Biochemist: The target is a nitroreductase from Actinomycetes: MTNVDTPDGLDGEYAPSPRERIREQVRAYEASAGTEGGTLEDRPVVILTSVGAKSGLVRKNPVMRIVDGDNYIAVASAAGSPTHPSWYANLVAHPLVRIQDGPDVGEYVAREVTGEEKTYFWGVAEQFWPHFPEYRQLARGREIPVFVLEPARAARR

The starting antibody Fv, numbered sequentially along each chain, is: VH: EVQLVQSGAEVKKPGASVKVSCKASGYTFTSYNMHWVRQAPGQGLEWIGYIFPENDVKTYARKFQGRVTMTADTSTSTVYMELSSLRSEDTAVYYCARTSENSLTALAYWGQGTLVTVSS VL: DVQVTQSPSSLSASVGDRVTITCRSSQSAENDFGIIWLSWYLHKPGKAPQLLIYEASNRASGVPDRFSGSGSGTDFTLTISSLQPEDFATYYCQQGSLHGSTFGQGTKVEIK

Computed backbone of the complex, before any changes:
Amino acid sequence: MTNVDTPDGLDGEYAPSPRERIREQVRAYEASAGTEGGTLEDRPVVILTSVGAKSGLVRKNPVMRIVDGDNYIAVASAAGSPTHPSWYANLVAHPLVRIQDGPDVGEYVAREVTGEEKTYFWGVAEQFWPHFPEYRQLARGREIPVFVLEPARAARR
Amino acid sequence: EVQLVQSGAEVKKPGASVKVSCKASGYTFTSYNMHWVRQAPGQGLEWIGYIFPENDVKTYARKFQGRVTMTADTSTSTVYMELSSLRSEDTAVYYCARTSENSLTALAYWGQGTLVTVSS
Amino acid sequence: DVQVTQSPSSLSASVGDRVTITCRSSQSAENDFGIIWLSWYLHKPGKAPQLLIYEASNRASGVPDRFSGSGSGTDFTLTISSLQPEDFATYYCQQGSLHGSTFGQGTKVEIK
């Protein structure tokens, strides 16, 4: 299927991160199916592929691997930065994303969670990285967003 | 104004335990890490560990693993550090310290220190 | 287990001198997110330590601008551009992380 009214989406032009560490980690992870570049803070990661909110270019970011059943959980902590990571805006604008988890690649629909649902998924995230709440110390009042990433094939059914 | 007030000096025999308290005021107690650092006579600063009161997450230096326990009581805004199986080399001034608003690891606010003396 | 070594262990200096203290770590102080968790402290006998520098180069609140920090990777420097009488103390660097922290052994700055 070609969608001429929508740019190439997740198959569009890749714009590598300006940060060398991220750029090299993505390259190593993809080249090795996750056996290299596979950790942040000694925790497993996945590669999140998203469409730039303004540019429409493809972006890739390593994020901690957090799972709940068939879903992935993405925590927009940015290590406590007072501003959201750039991929936050991408997921809001373009919820269809790709996750590479080792050798496995799939498409997911991102949905930002709030209220009691956020409390639940924040708790799931803490089981994978118990230091997520500590990032609030630096966030300067920024509420750290949480997305649930649901399989795109399930969303179509 | 951030204040950290520690319990008073302790004298203990080898093999005993000590529990030092650190009462916090002037900020939201659950929002910041509380660290413990000691200095033995003639020695430098030595990091012991920290606790995050919000979710009770604890990280201890390897040297103290198995002998140290940190707890937080949110109803009194107080952190405790208990060190067991005391030896003479545990004689030191023990400090609690809270992280800076600008760093997860930089220690901006310190208690007055608690002298723990371990002697026969 | 991160090891942190300071140089020198002690020095003698006069008021007005430029003082430089170095800190070396067995591993990079930069975490996977690019944050450098390297801090500097001043400590005088009978008093609690005082934070001077966080994230390698940022002065803590209330710290005079004669104190500056620099460095990257495993090598860091604290500089006092013009030593004042109140600056005679022991200085410590600290490499931190969410997995733990390590202080250097200290550098004693004494009046000449």
């Amino acid at each position: 299927m070609t969608n001429v009214d929508t740019p190439d989406g997740l198959d569009g032009e890749y714009a590598p991160s300006p940060r060398e560490r991220i750029r090299e980690q993505v390259r190593a992870y993809e080249a090795s199916a996750g056996t290299e570049g596979g950790t942040l803070e000694d925790r497993p990661v996945v590669i999140l592929t998203s469409v730039g909110a303004k540019s429409g270019l493809v972006r890739k970011n390593p994020v901690m691997r957090i799972v709940d059943g068939d879903n992935y959980i993405a925590v927009a902590s940015a290590a406590g930065s007072p501003t959201h990571p750039s991929w936050y805006a991408n997921l809001v604008a373009h919820p269809l994303v790709r996750i590479q988890d080792g050798p496995d690649v799939g498409e997911y629909v991102a949905r930002e969670v709030t209220g009691e649902e956020k409390t639940y998924f924040w708790g799931v995230a803490e089981q994978f990285w118990p230091h997520f709440p500590e990032y609030r110390q630096l966030a300067r009042g920024r509420e750290i967003p949480v997305f649930v990433l649901e399989p795109a094939r399930a969303a179509r059914r | 104004e951030v204040q950290l007030v520690q319990s008073g000096a302790e004298v203990k025999k080898p093999g005993a335990s000590v529990k030092v308290s650190c009462k916090a005021s002037g900020y939201t107690f659950t929002s910041y890490n509380m660290h413990w650092v000691r200095q033995a006579p003639g020695q430098g600063l030595e990091w012991i560990g920290y606790i995050f009161p919000e979710n009770d997450v604890k990280t201890y230096a390897r040297k103290f693993q198995g002998r140290v326990t940190m707890t937080a009581d949110t109803s009194t805004s107080t952190v405790y550090m208990e060190l067991s199986s005391l030896r003479s080399e545990d004689t030191a001034v023990y400090y609690c310290a809270r992280t800076s608003e600008n760093s997860l690891t930089a220690l901006a606010y310190w208690g007055q220190g608690t002298l723990v003396t371990v002697s026969s | 287990d991160v090891q942190v070594t300071q140089s020198p262990s002690s020095l003698s200096a006069s008021v007005g001198d430029r003082v430089t203290i170095t800190c070396r770590s067995s591993q990079s102080a930069e975490n996977d997110f690019g944050i450098i968790w390297l801090s500097w402290y001043l400590h005088k006998p009978g008093k609690a330590p005082q934070l001077l520098i966080y994230e390698a180069s940022n002065r803590a609140s209330g710290v005079p601008d004669r104190f500056s920090g620099s460095g990257s990777g495993t090598d860091f420097t604290l500089t006092i551009s013009s030593l004042q009488p109140e600056d005679f103390a022991t200085y410590y660097c600290q490499q931190g992380s969410l997995h733990g922290s390590t202080f250097g052994q200290g550098t004693k700055v004494e009046i000449k």

Structural biologist: Every structure and binding outcome here comes from computation rather than from experimental measurement.

Biochemist: What does heavy L104Y do?

Structural biologist: It is predicted to impair binding severely. In CDR-H3, the leucine rests against target Y135, Q137 and L138, whereas with tyrosine the complex cannot be modelled reliably. The larger, stiffer ring may not fit, though there are no new contacts to check that against. Leucine stays.

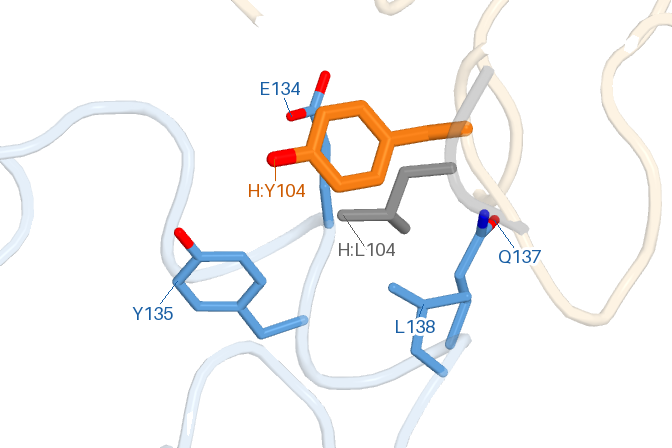
Heavy L104Y near target E134, Y135, Q137 and L138, with the old side chain gray, the new one orange and target residues blue. Dashes in these pictures mark polar contacts in a single prediction; a bond that most other predictions lack is treated as absent in the text.

Biochemist: And heavy N102Q, in the same loop?

Structural biologist: Predicted binding is about unchanged. Asparagine hydrogen-bonds to target R140, while the longer glutamine only grazes target L138 and R140. That bond seems to contribute little, and the working design keeps asparagine.

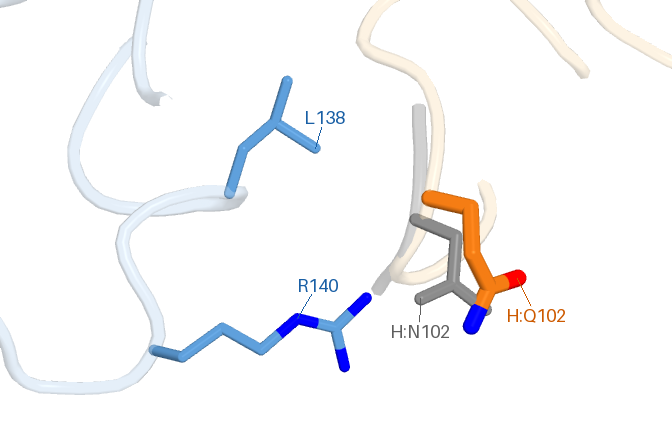
Heavy N102Q beside target L138 and R140.

Biochemist: How does heavy N55L fare in CDR-H2?

Structural biologist: It comes out far behind in the prediction and is dropped. The asparagine donates a hydrogen bond to the backbone of target P130, which a leucine side chain cannot do. That is a plausible cause, but the variant yields no trustworthy arrangement to inspect.

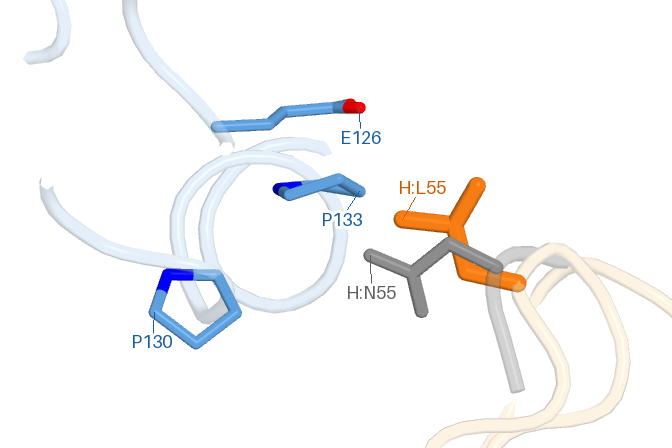
Heavy N55L with target E126, P130 and P133.

Biochemist: What about light G34F in CDR-L1?

Structural biologist: That swap is predicted to improve binding. Glycine scarcely reaches target R19 and R21, but phenylalanine lies against both and against target I22. Arginine offers a flat head and a hydrocarbon stem, so the ring probably covers surface that glycine leaves unused. Light D32 also gains contact with target E41, while light L98 loses target Y135. This becomes the working design.

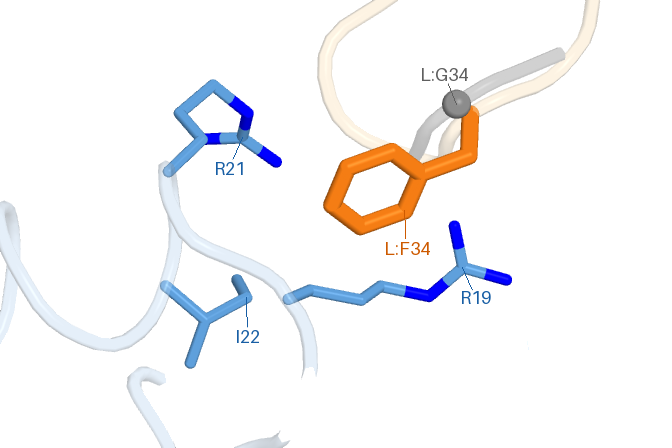
Light G34F with target R19, R21 and I22.

Biochemist: Suppose heavy N55E and light F34E come together.

Structural biologist: The pair is predicted to destabilize the complex greatly. Heavy E55 meets target P133 and forms a salt bridge with target R136, but gives up the backbone bond and sits near the like charge of target E126. Light E34 trades the ring's packing for a salt bridge with target R19. Heavy T99 also loses its hydrogen bond to target Q137. The new bridges apparently cannot cover the losses, though the blame cannot be divided. Neither swap is kept.

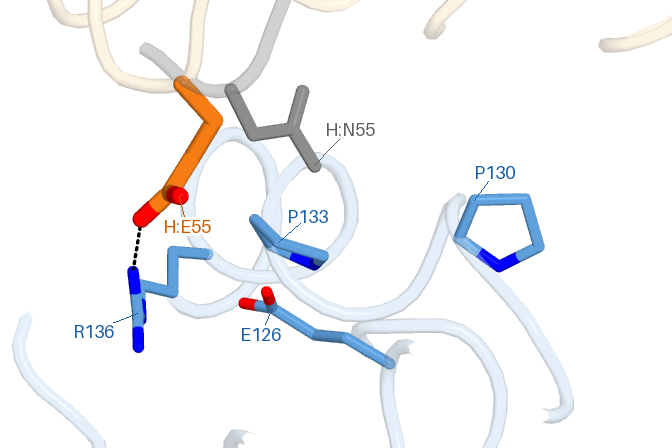
Heavy N55E among target E126, P130, P133 and R136.

Biochemist: And heavy N33R together with light F33Y?

Structural biologist: This variant comes out ahead in the prediction. In CDR-H1, the asparagine's hydrogen bonds to target E134 and Q137 give way to a salt bridge between arginine and that glutamate. Light Y33 keeps the phenylalanine's contacts with target L40, E41 and A79, but not M64. The backbones of heavy S100 and S103 gain bonds to target Q137, while heavy Y50 lets go of target H131 and E134. Both swaps enter the working design, and neither can be credited alone.

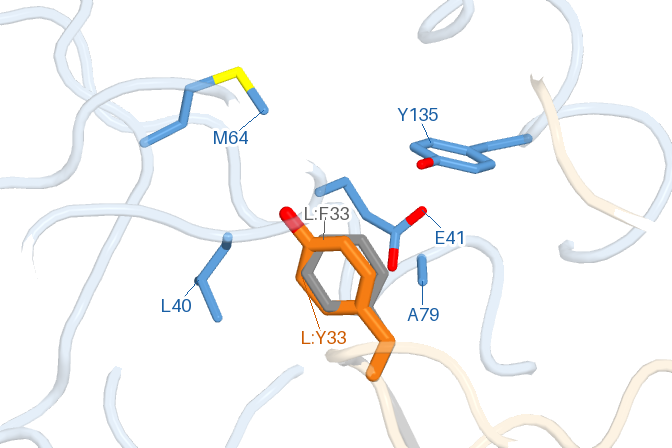
Light F33Y with target L40, E41, M64, A79 and Y135.

Biochemist: What happens with heavy R33Y?

Structural biologist: It is predicted to diminish binding sharply. Tyrosine lies against target E134 and hydrogen-bonds to it and to target H131, but the salt bridge goes, as does the bond from heavy S103 to target Q137. I infer that a positive partner suits this carboxylate better than a neutral one. Arginine remains.

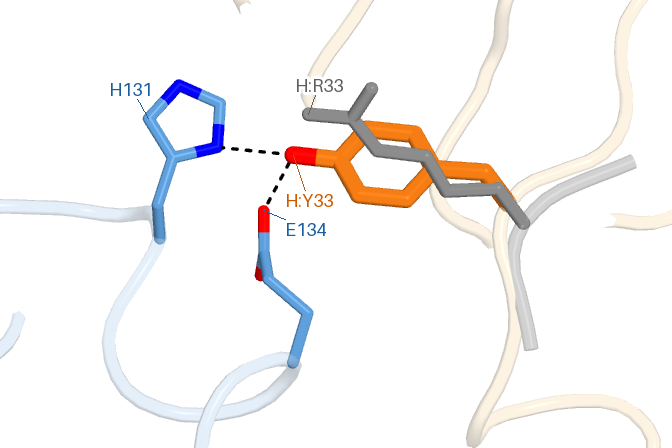
Heavy R33Y beside target H131 and E134.

Biochemist: How about heavy S31V, also in CDR-H1?

Structural biologist: It comes out level in the prediction. Serine and valine both just brush target Q137, and a new backbone bond from heavy E101 to that glutamine makes no evident difference. Serine is retained.

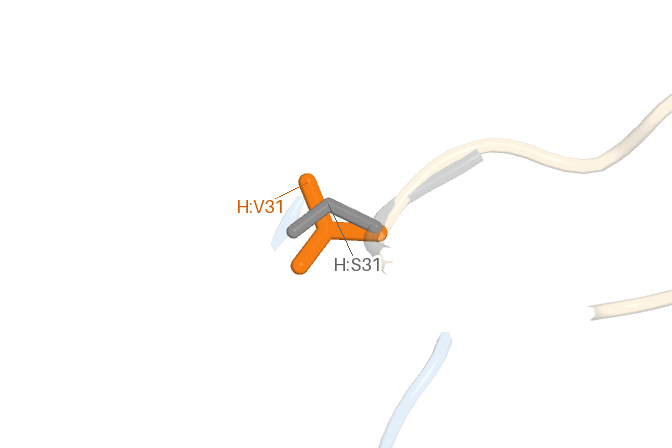
Heavy S31V, with no target residue near enough to be drawn.

Biochemist: What does heavy S103Y do in CDR-H3?

Structural biologist: The swap is predicted to destabilize the complex markedly. Serine's backbone bonds to target Q137, whereas tyrosine only skims target L138, and heavy T99 loses its bond to that glutamine too. Tyrosine has the same backbone groups, so its bulk probably shifts the loop. The working design is unchanged.

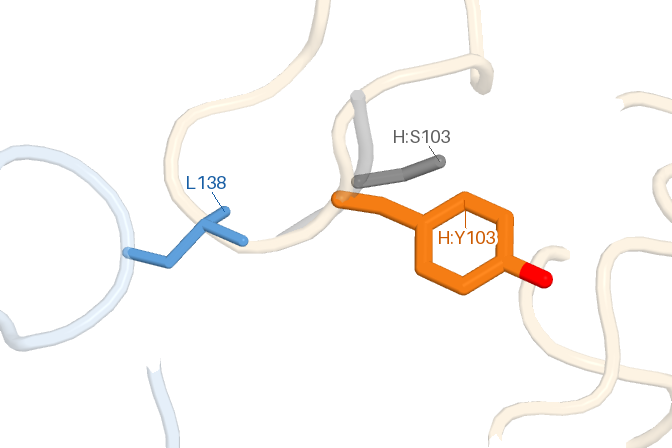
Heavy S103Y next to target L138.

Biochemist: What if heavy E54Q is paired with light F34E?

Structural biologist: That variant comes out behind in the prediction and is set aside. Heavy Q54, in CDR-H2, escapes the like charge of target E126 but forfeits the salt bridge to target R136, leaving only a faint contact with target P133. Light E34 pairs with target R19 and still leans on target R21, but no longer covers target I22. The bond from heavy T99 to target Q137 also disappears. Either swap, or both, could be responsible.

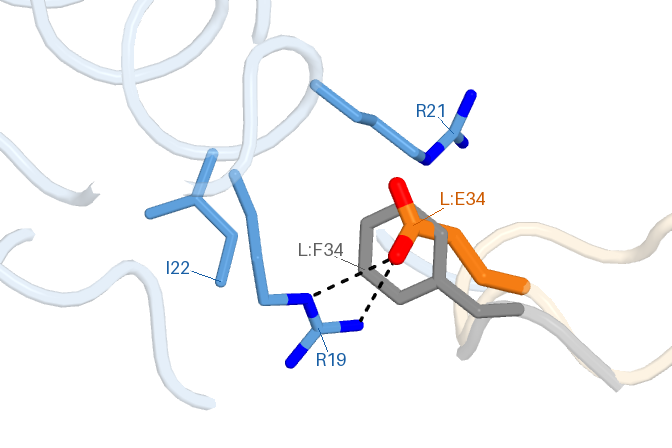
Light F34E with target R19, R21 and I22.

Biochemist: And light L98Q in CDR-L3?

Structural biologist: Predicted binding holds about steady. Glutamine sits against target W129 and H131 just as leucine does, which suggests the site tolerates a polar group. Leucine is carried forward.

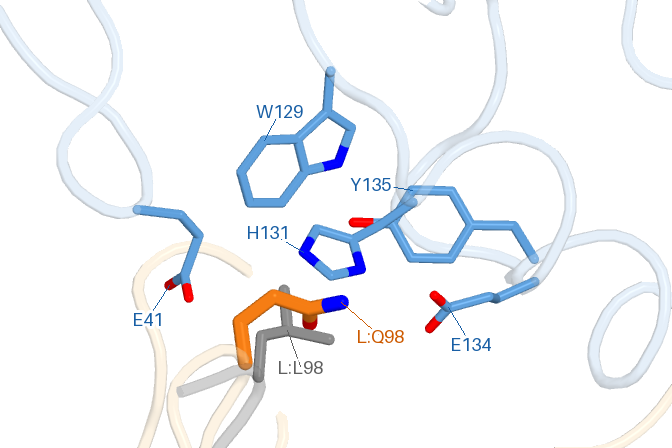
Light L98Q among target E41, W129, H131, E134 and Y135.

Biochemist: How does light L98Y compare?

Structural biologist: It is predicted to boost binding. Tyrosine keeps the contacts with target W129 and H131, extends to target E41 and Y135, and hydrogen-bonds to the latter. Since glutamine changes little, polarity alone seems insufficient, and the ring's reach and the placement of its hydroxyl probably matter. The working design takes this swap.

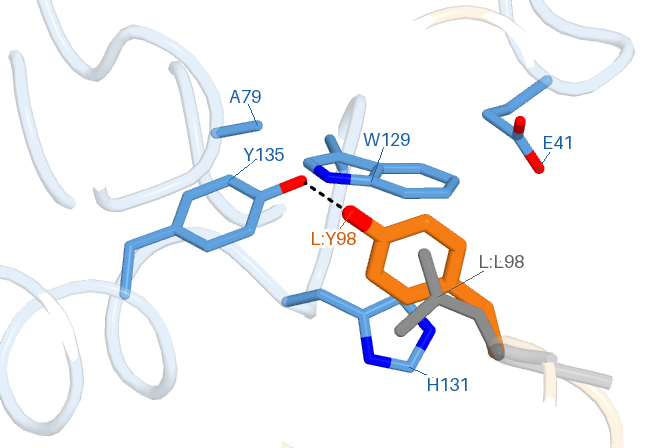
Light L98Y among target E41, A79, W129, H131 and Y135.

Biochemist: What about heavy N55I?

Structural biologist: Isoleucine is predicted to impair binding. It loses the backbone bond to target P130 and makes only glancing contact there and at target P133, while heavy L104 slips off target Y135. Like leucine and glutamate, it lacks a side-chain hydrogen-bond donor, which may be the common problem. Asparagine stays.

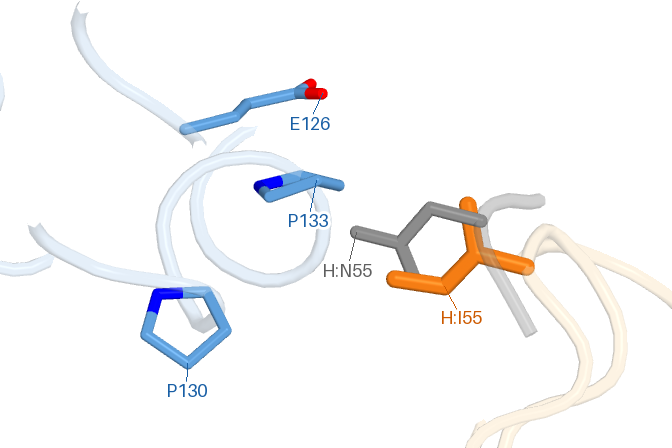
Heavy N55I with target E126, P130 and P133.

Biochemist: How does light E30Y fare in CDR-L1?

Structural biologist: In the prediction it comes out behind. Glutamate forms a salt bridge with target R21, while tyrosine finds no lasting contact, and light N31 comes away from target E41. Losing the charge pair is the likely cost, so glutamate is kept.

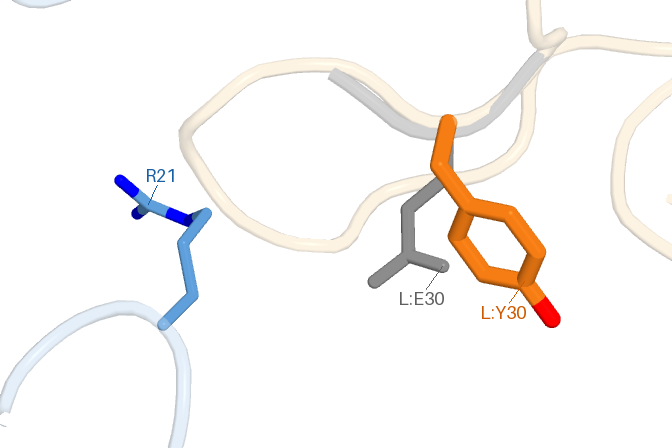
Light E30Y near target R21.

Biochemist: And heavy S31Y?

Structural biologist: It makes no real difference to predicted binding. Tyrosine, like serine and valine, hardly meets target Q137, so this position appears peripheral. The swap is not adopted.

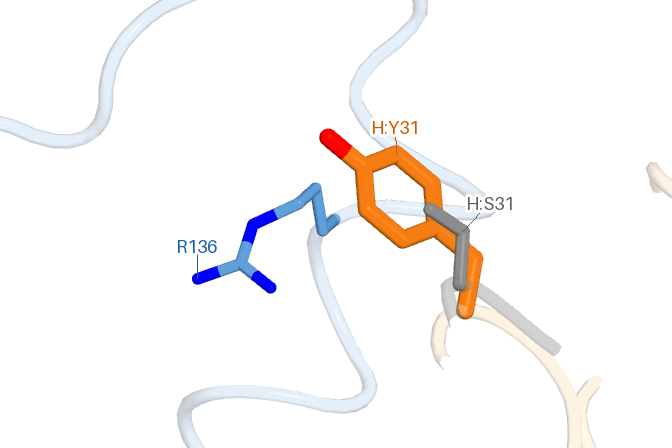
Heavy S31Y with target R136.

Biochemist: What does light N31K do?

Structural biologist: It is predicted to diminish binding. Both residues bond to target R21 through their backbone, but lysine loses the asparagine's packing against target E41 and forms no salt bridge with it. Its CDR-L1 neighbor, light D32, loses contact with target L40 and its hydrogen bonds to target E41. Light E30 and Y33 gain backbone bonds to target R21 and R19, respectively, suggesting that the loop shifts at a net cost. Asparagine remains.

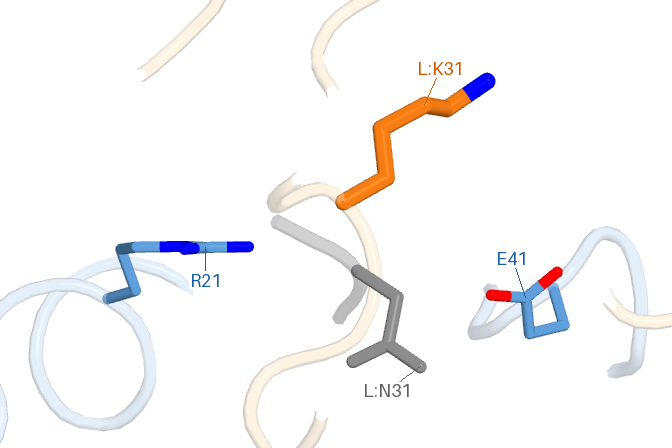
Light N31K with target R21 and E41.

Biochemist: Which design is best overall?

Structural biologist: The one carrying heavy N33R with light F33Y, G34F and L98Y. It comes out far ahead of the start in the prediction, with a confidently modelled interface.

Its sequence is: VH: EVQLVQSGAEVKKPGASVKVSCKASGYTFTSYRMHWVRQAPGQGLEWIGYIFPENDVKTYARKFQGRVTMTADTSTSTVYMELSSLRSEDTAVYYCARTSENSLTALAYWGQGTLVTVSS VL: DVQVTQSPSSLSASVGDRVTITCRSSQSAENDYFIIWLSWYLHKPGKAPQLLIYEASNRASGVPDRFSGSGSGTDFTLTISSLQPEDFATYYCQQGSYHGSTFGQGTKVEIK

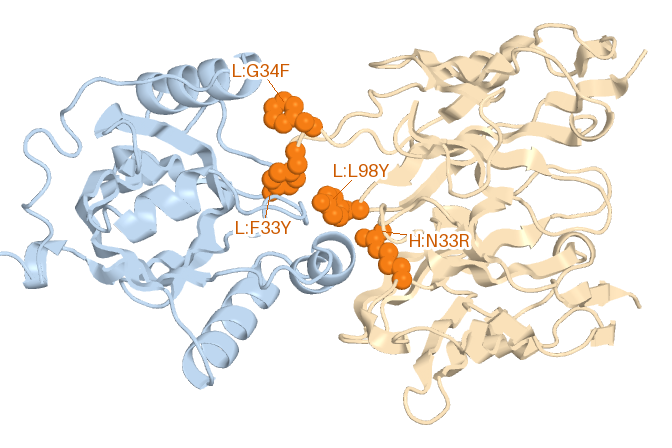
The whole final complex, with the target pale blue, the binder pale orange and side chains that differ from the start as orange spheres.

Biochemist: So what does this target want from a binder?

Structural biologist: On the light chain, the predictions favor aromatic rings: F34 against target R19, R21 and I22, and Y98 against target E41, W129, H131 and Y135. Light Y33 covers target L40, E41 and A79, though its hydroxyl's separate value is unknown. They also favor an acid at light 30 for target R21, and keeping light N31 and D32 against target E41.

On the heavy chain, they favor arginine at 33 for target E134, a compact donor at 55 for the backbone of target P130, and leucine at 104 against target Y135 and L138. Heavy E54 pairs with target R136, while heavy T99 and the CDR-H3 backbone hold target Q137. Heavy 31 and 102 tolerate the swaps tried.

The predictions argue against tyrosine at heavy 33, 103 or 104 or at light 30, hydrophobic replacements at heavy 55, and lysine at light 31. Opposite charge alone is an unreliable guide: both double swaps containing light E34 gain a salt bridge, yet lose other contacts and come out behind in the prediction.